Designing a nanobody against a bacterial thioesterase domain-containing protein

A serine on a helix near the target's N-terminus was the landmark of this site, with the starting nanobody's CDR2 hydrogen bonded around it. The target was a bacterial thioesterase domain-containing protein, possibly just one domain of it. Every structure and binding effect here was computed, not measured.

Target sequence: MTTEPVALTVDTINAVVQSSFPGSSHICHEIGDNYAVTRLEVDDAHIRPGGYVSGPTQFGAADAALWYACFAALGRIEQMALTSELSIRFLRPAIGKVVWARADVDIMTRRSIVGTVQVWMDDDLDRITATAQGTYAIPLAK

Starting nanobody: DVQLVESGGGLVQPGGSLRLSCAASESISSIDELAWYRQGPGEQRELVAVINSEGNPGYADSVKGRFTISRDNAKNMVYLLMSNLRPEDTAVYYCNRVNYEPWGQGTQVTVSS

Here is the predicted structure of the unmutated complex.
Amino acid sequence: MTTEPVALTVDTINAVVQSSFPGSSHICHEIGDNYAVTRLEVDDAHIRPGGYVSGPTQFGAADAALWYACFAALGRIEQMALTSELSIRFLRPAIGKVVWARADVDIMTRRSIVGTVQVWMDDDLDRITATAQGTYAIPLAK
Amino acid sequence: DVQLVESGGGLVQPGGSLRLSCAASESISSIDELAWYRQGPGEQRELVAVINSEGNPGYADSVKGRFTISRDNAKNMVYLLMSNLRPEDTAVYYCNRVNYEPWGQGTQVTVSS
């Protein structure tokens, strides 16, 4: 008898992340083949003077999205996948209520995942506020 | 290998409560995340609740506010307290480590309308 694999869903990811990282605010909104989308509701802690969403907040969105995209590419949750490098370019002021990030995996090796991220506000997908590229290190089995 | 044995299932009416127990054959104090899963008829097995070694829980949205996971490292036990049960909670419930392949027999929970 073959046991079915455990479903990898946004609900499962968010439950495990809540346990491992209580206080994380970047919600896994969607996963698919080699991609993930994150959602963050903006509050005062995310806003810099002038009403713009801060660079560190957008960086966090990109980092979380790429981390969740790693799970999608691996087909499982791997909390010990760690950022090796993440570079972000801010293109436009970020103004709105919700920060979105979509990460797509470009290549996966045994030890790393390389991907790209687009960040935008609210329903304005055509107006990207930041782009990022990064690498996640995948832990080796002991 | 740690063996995990589920118990405490049964037949309950909607709105009722049950507590499931998961007994470990060895110490669980060094095991980071332990979880309850369920598999309904014709469905994939899905995670319901998880708790890490520090006692921080996480829950699937469908059970938030109704289920409570806990662990007692001294007794090598994991529990799932289920309240306000609904017919859609009917499933075989499993206790396991996250990302671990061997499964126990599970314990059947049936919520009859």

Numbering runs sequentially along each chain, without an antibody scheme. That serine was target S19, held by binder N52 and N56. Binder L47 and V50 rested against target T12 and V16, binder Y37 and W103 covered target V6, and binder E33 and N99 reached toward the target loop containing I77 and Q79. Each round compared one change with the baseline, meaning the best design up to then.

The first round tried E101V in CDR3, and predicted affinity fell sharply relative to the baseline. Binder E101 had made no steady contact with the target, yet with valine the complex could not be placed reliably. The contacts did not explain this.

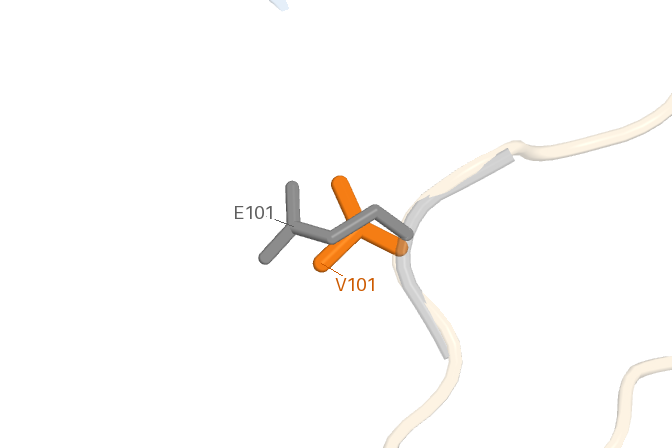
E101V on the earlier pose, with the old side chain gray and the new one orange; target residues are blue in these close-ups, though none is near enough here. Here and below, any dashes link polar atoms that lie close in one sampled model; the discussion ignores those that don't recur across predictions.

Next came G58K in CDR2, predicted to be strongly unfavorable for binding. Binder G58 had grazed target A15, Q18 and S19, and the lysine variant had no dependable pose. Glycine has no side chain, so my inference is that lysine found no room against the helix.

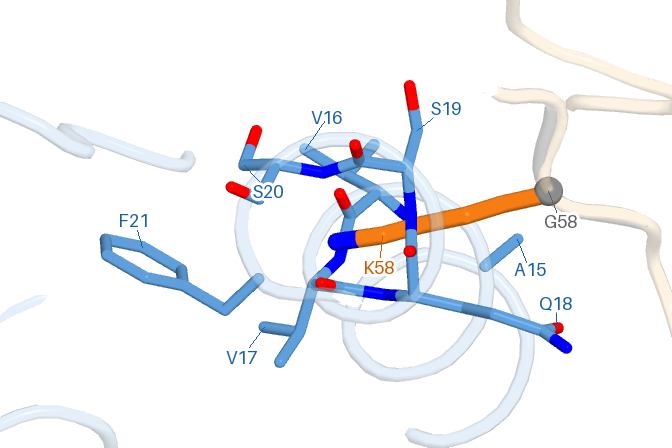
G58K on the earlier pose, beside target A15 through F21.

The predicted outcome for P57R, also in CDR2, was a loss against the baseline. Binder P57 had only brushed target Q18 and S19, and with arginine the binding arrangement became uncertain. A long side chain may have been hard to accommodate in this stretch.

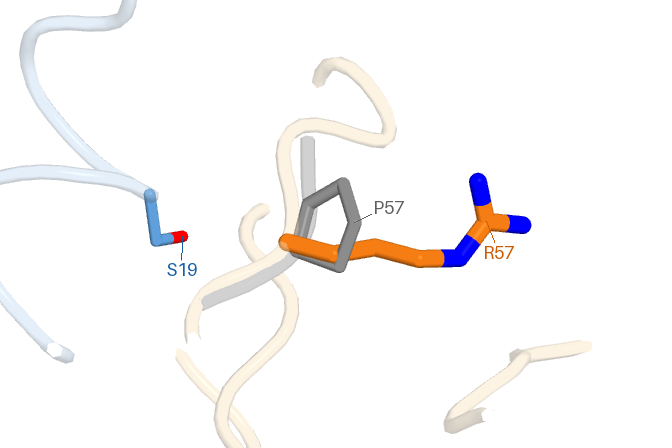
P57R on the earlier pose, near target S19.

For the I51R variant, computed affinity declined steeply. Binder I51 in CDR2 had scarcely met target S19, and arginine left no trustworthy pose. This position usually points into a nanobody's core, where a charge could disturb the loop's support.

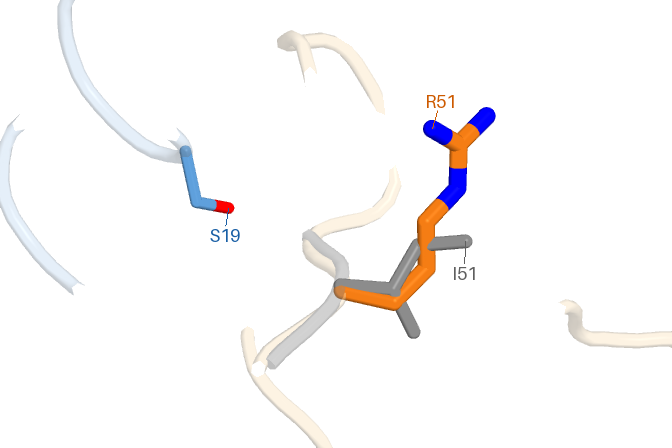
I51R on the earlier pose, near target S19.

With N52D, predicted affinity dropped far below the baseline. Binder N52 had hydrogen bonded to target S19 through its own backbone and had also bonded to the serine's backbone, whereas the variant did not settle convincingly. Aspartate keeps the shape but trades the amide's hydrogen bond donor for a negative charge, probably a poor match for a backbone carbonyl.

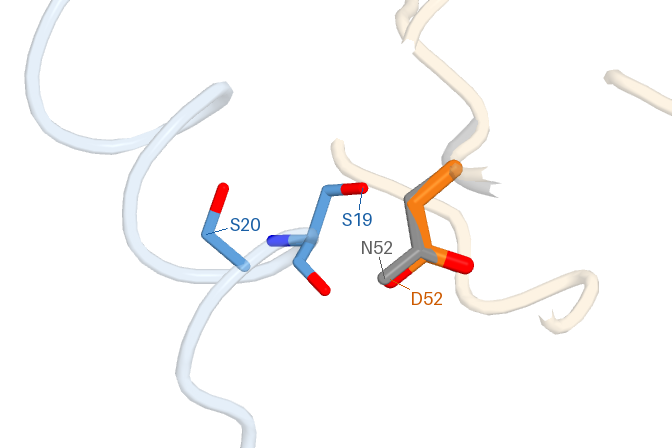
N52D on the earlier pose, with target S19 and S20.

P57I was modelled as very unfavorable for binding. The proline's light touch on target Q18 and S19 gave way to an unreliable pose. Since arginine and isoleucine differ so much chemically, extra bulk or the loss of proline's backbone constraint seemed likelier causes than charge.

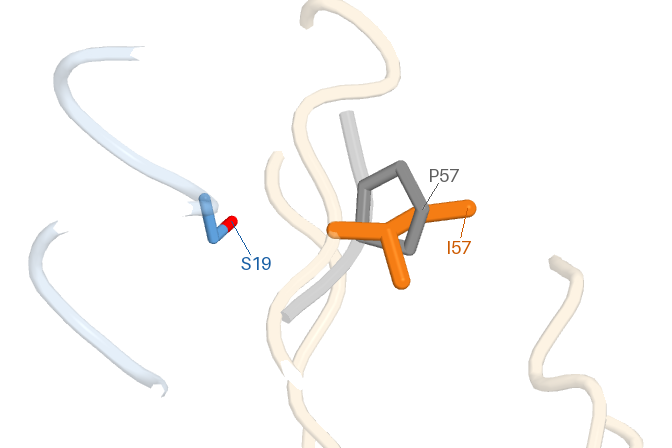
P57I on the earlier pose, near target S19.

The predicted result for P57T was a wash. Threonine skimmed target Q18 and S19 as proline had. Binder E33 gained a hydrogen bond to the backbone of target S20, and binder V50 shifted its packing from target V16 to S19. The proline ring was evidently dispensable, and a compact side chain may have been what mattered. The starting design remained the baseline.

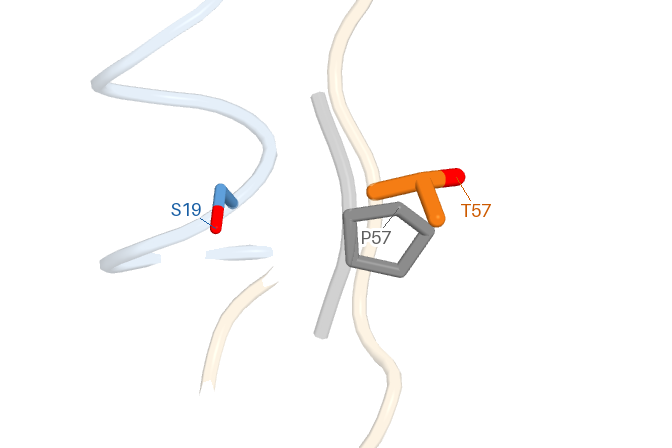
P57T near target S19.

For E33L in CDR1, predicted affinity improved greatly. Binder E33 had hydrogen bonded to target S20 and Q79. Leucine instead packed against Q79, and neighboring binder D32 picked up a hydrogen bond to that glutamine. Burying a carboxylate costs favorable interactions with water, so leucine plausibly suited this spot near target V16 better while D32 supplied the polar partner. E33L was carried forward as the new baseline.

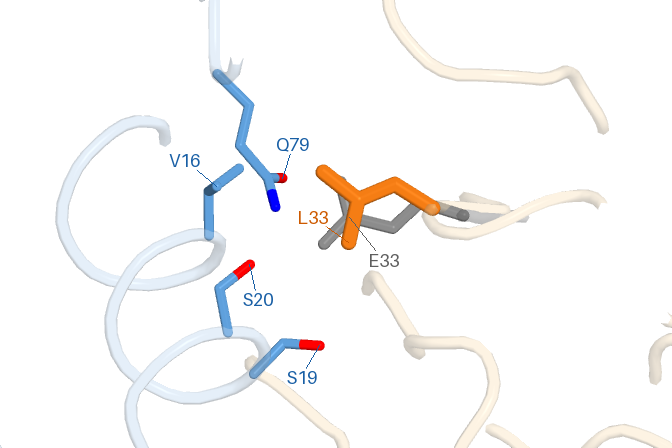
E33L among target V16, S19, S20 and Q79.

Y59M in CDR2 left computed affinity about level with that baseline. Both tyrosine and methionine hydrogen bonded to target Q18 through the binder's backbone, which likely made the aromatic ring unimportant. The change was not kept.

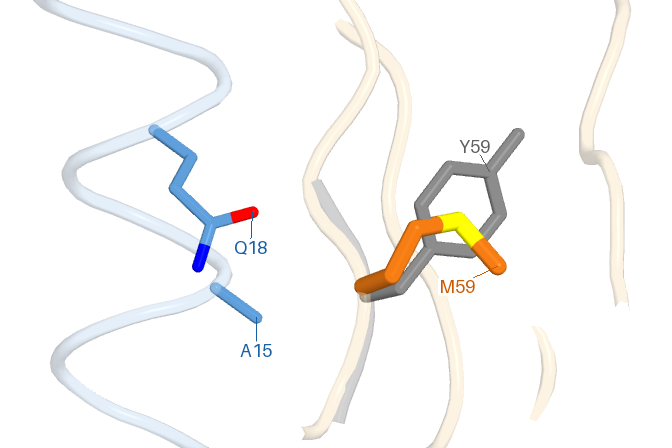
Y59M beside target A15 and Q18.

D32L in CDR1 was predicted to be neutral for binding. The aspartate's hydrogen bond to target Q79 became leucine packing on the same residue, while binder D61 stopped packing against target D11. Apparently either kind of contact with Q79 would serve, so that hydrogen bond was not essential. D32 stayed.

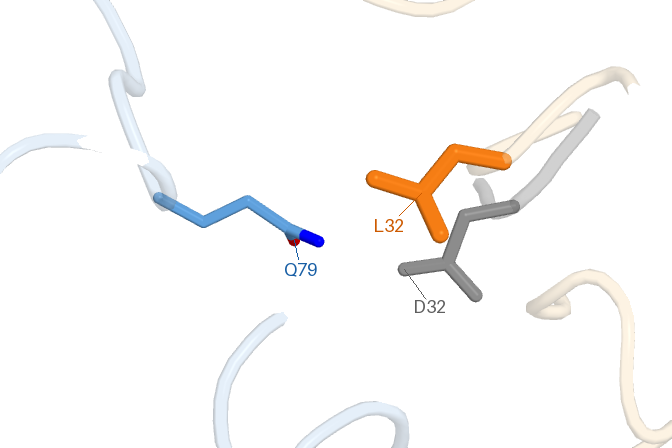
D32L beside target Q79.

The modelled outcome for L33T was a loss. Where leucine had packed against target Q79, threonine hardly reached it. Binder D32 also lost its bond to Q79, and binder V50 its packing on target A15. With glutamate and threonine both behind leucine, the position seemed to need a nonpolar side chain with enough reach.

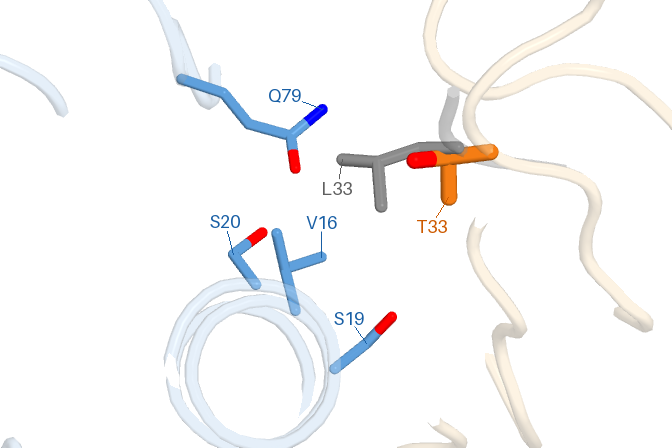
L33T among target V16, S19, S20 and Q79.

For N56D in CDR2, expected affinity declined heavily. Binder N56 had made a backbone hydrogen bond to target S19 and packed against S19 and P22. The variant adopted a different pose, with aspartate packing on target R110, bonding to its backbone and forming a salt bridge with it. Those attractive contacts apparently did not make up for leaving the original arrangement.

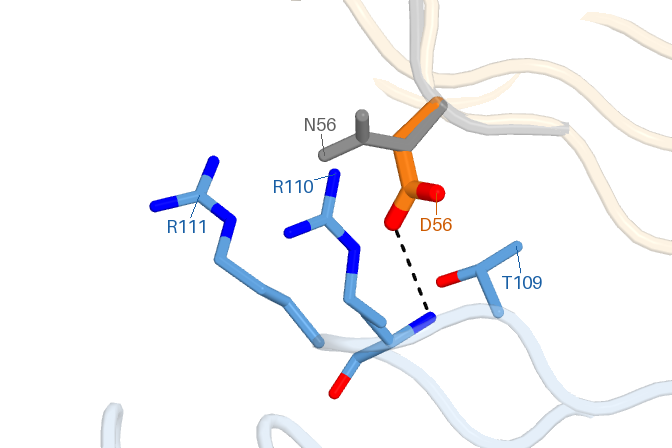
N56D with the old binder laid onto the new pose, near target T109, R110 and R111.

E101V was then tried on the baseline carrying E33L, and predicted affinity increased. Glutamate had only grazed target T3, whereas valine packed against it, plausibly against the threonine's methyl group. Binder L33 gained packing on target V16, binder R45 on target V6, and binder W103 hydrogen bonded to the backbone of target E4. Meanwhile binder Q44 and R45 let go of target A7, and binder D61 no longer packed on target D11.

This same change had fared very badly in the first round. Perhaps L33 anchored the binder well enough for the N-terminal contacts to rearrange productively. E33L/E101V became the baseline.

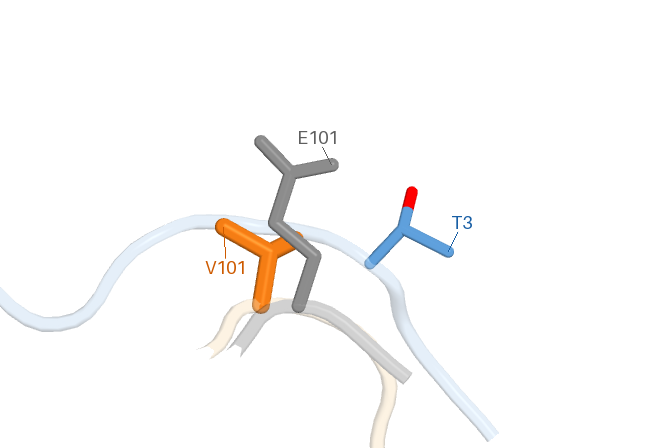
E101V with the old binder laid onto the new pose, beside target T3.

S30G in CDR1 came out neutral for predicted binding and was not kept. Neither serine nor glycine at this binder position made steady contact with the target, so there was presumably little to gain or lose.

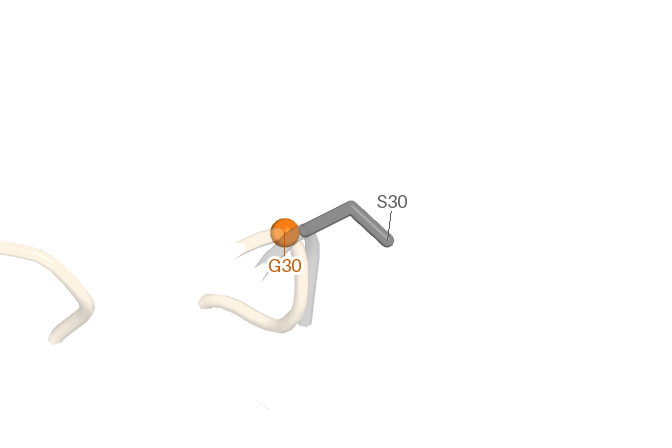
S30G, with no target residue near enough to draw.

The computed outcome for S53N was a wash, leaving the baseline as it was. Although next to binder N52 in CDR2, this position had no lasting target contact with either side chain, which probably explains its tolerance.

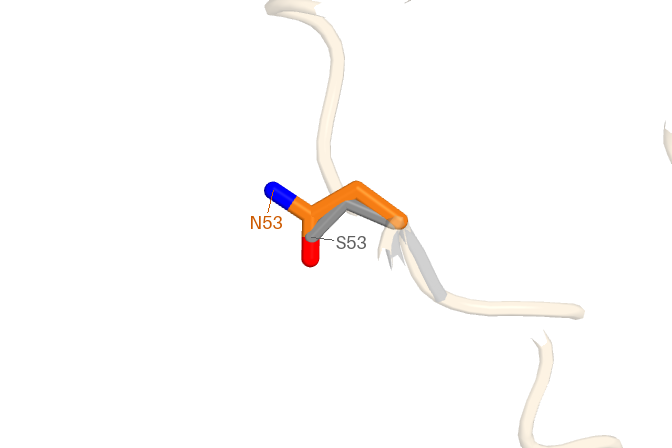
S53N, with no target residue close enough to appear.

For N52F, predicted affinity declined drastically. The asparagine's hydrogen bonds with target S19 gave way to a complex with no reliable placement. Phenylalanine is bulky and, like aspartate, has no side-chain donor, so both results suggested that the small neutral amide was important.

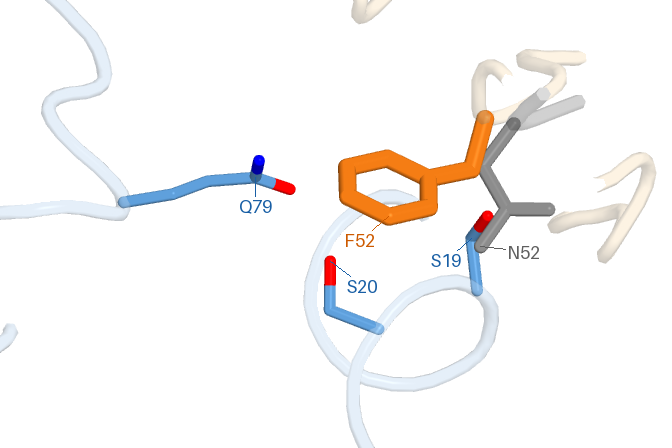
N52F on the earlier pose, with target S19, S20 and Q79.

I51N took predicted affinity far below the baseline. Asparagine just touched target S19, as isoleucine had, but binder L47 lost its packing on target T12. Both polar replacements at this position did badly, consistent with isoleucine supporting CDR2 from within.

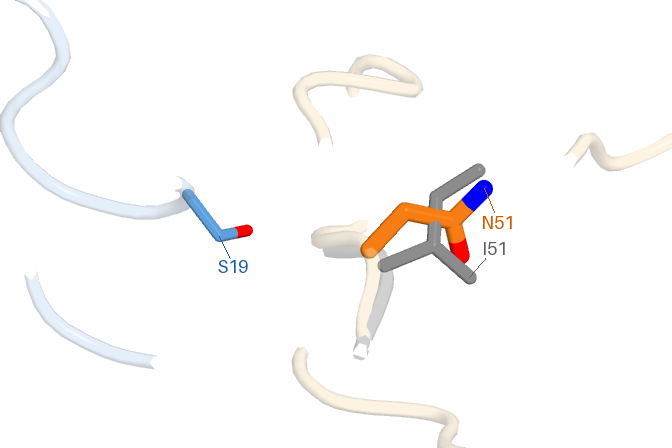
I51N near target S19.

The best design overall was therefore E33L/E101V, predicted to bind far better than the start, with moderate confidence in the modelled interface.

Final nanobody: DVQLVESGGGLVQPGGSLRLSCAASESISSIDLLAWYRQGPGEQRELVAVINSEGNPGYADSVKGRFTISRDNAKNMVYLLMSNLRPEDTAVYYCNRVNYVPWGQGTQVTVSS

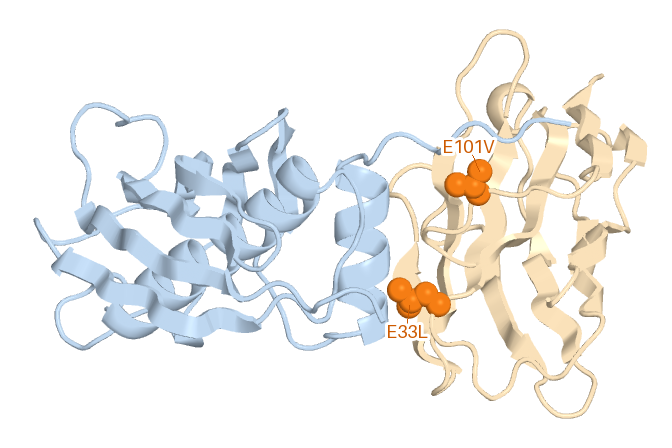
The final complex, with the target pale blue, the binder pale orange and the E33L/E101V side chains as orange spheres.

Along the target's helix, the predictions favored a close, uncharged fit. Binder N52 and N56 held target S19 and were best left as asparagines, while binder position 59 reached target Q18 through its backbone and accepted tyrosine or methionine. Around them, the favored residues were a hydrophobic I51, a compact proline or threonine at 57, and glycine at 58.

Nonpolar packing carried much of the remaining modelled interface. Leucine was preferred at binder position 33, where it ended up against target V16, with aspartate or leucine at 32 meeting target Q79. Once L33 was present, valine was favored at 101 against target T3. Binder L47 and V50 covered target T12, A15 and V16, binder Y37, R45 and W103 surrounded target V6, and binder V98 and N99 met target I77, though none of these was varied.

The predictions argued against acids at binder positions 52 and 56, an aromatic at 52, long or bulky residues at 57 and 58, and polar residues at 33 and 51. Positions 30 and 53 offered no gain with the changes tried, and the like-charge pairing of binder D61 with target D11 remained untested.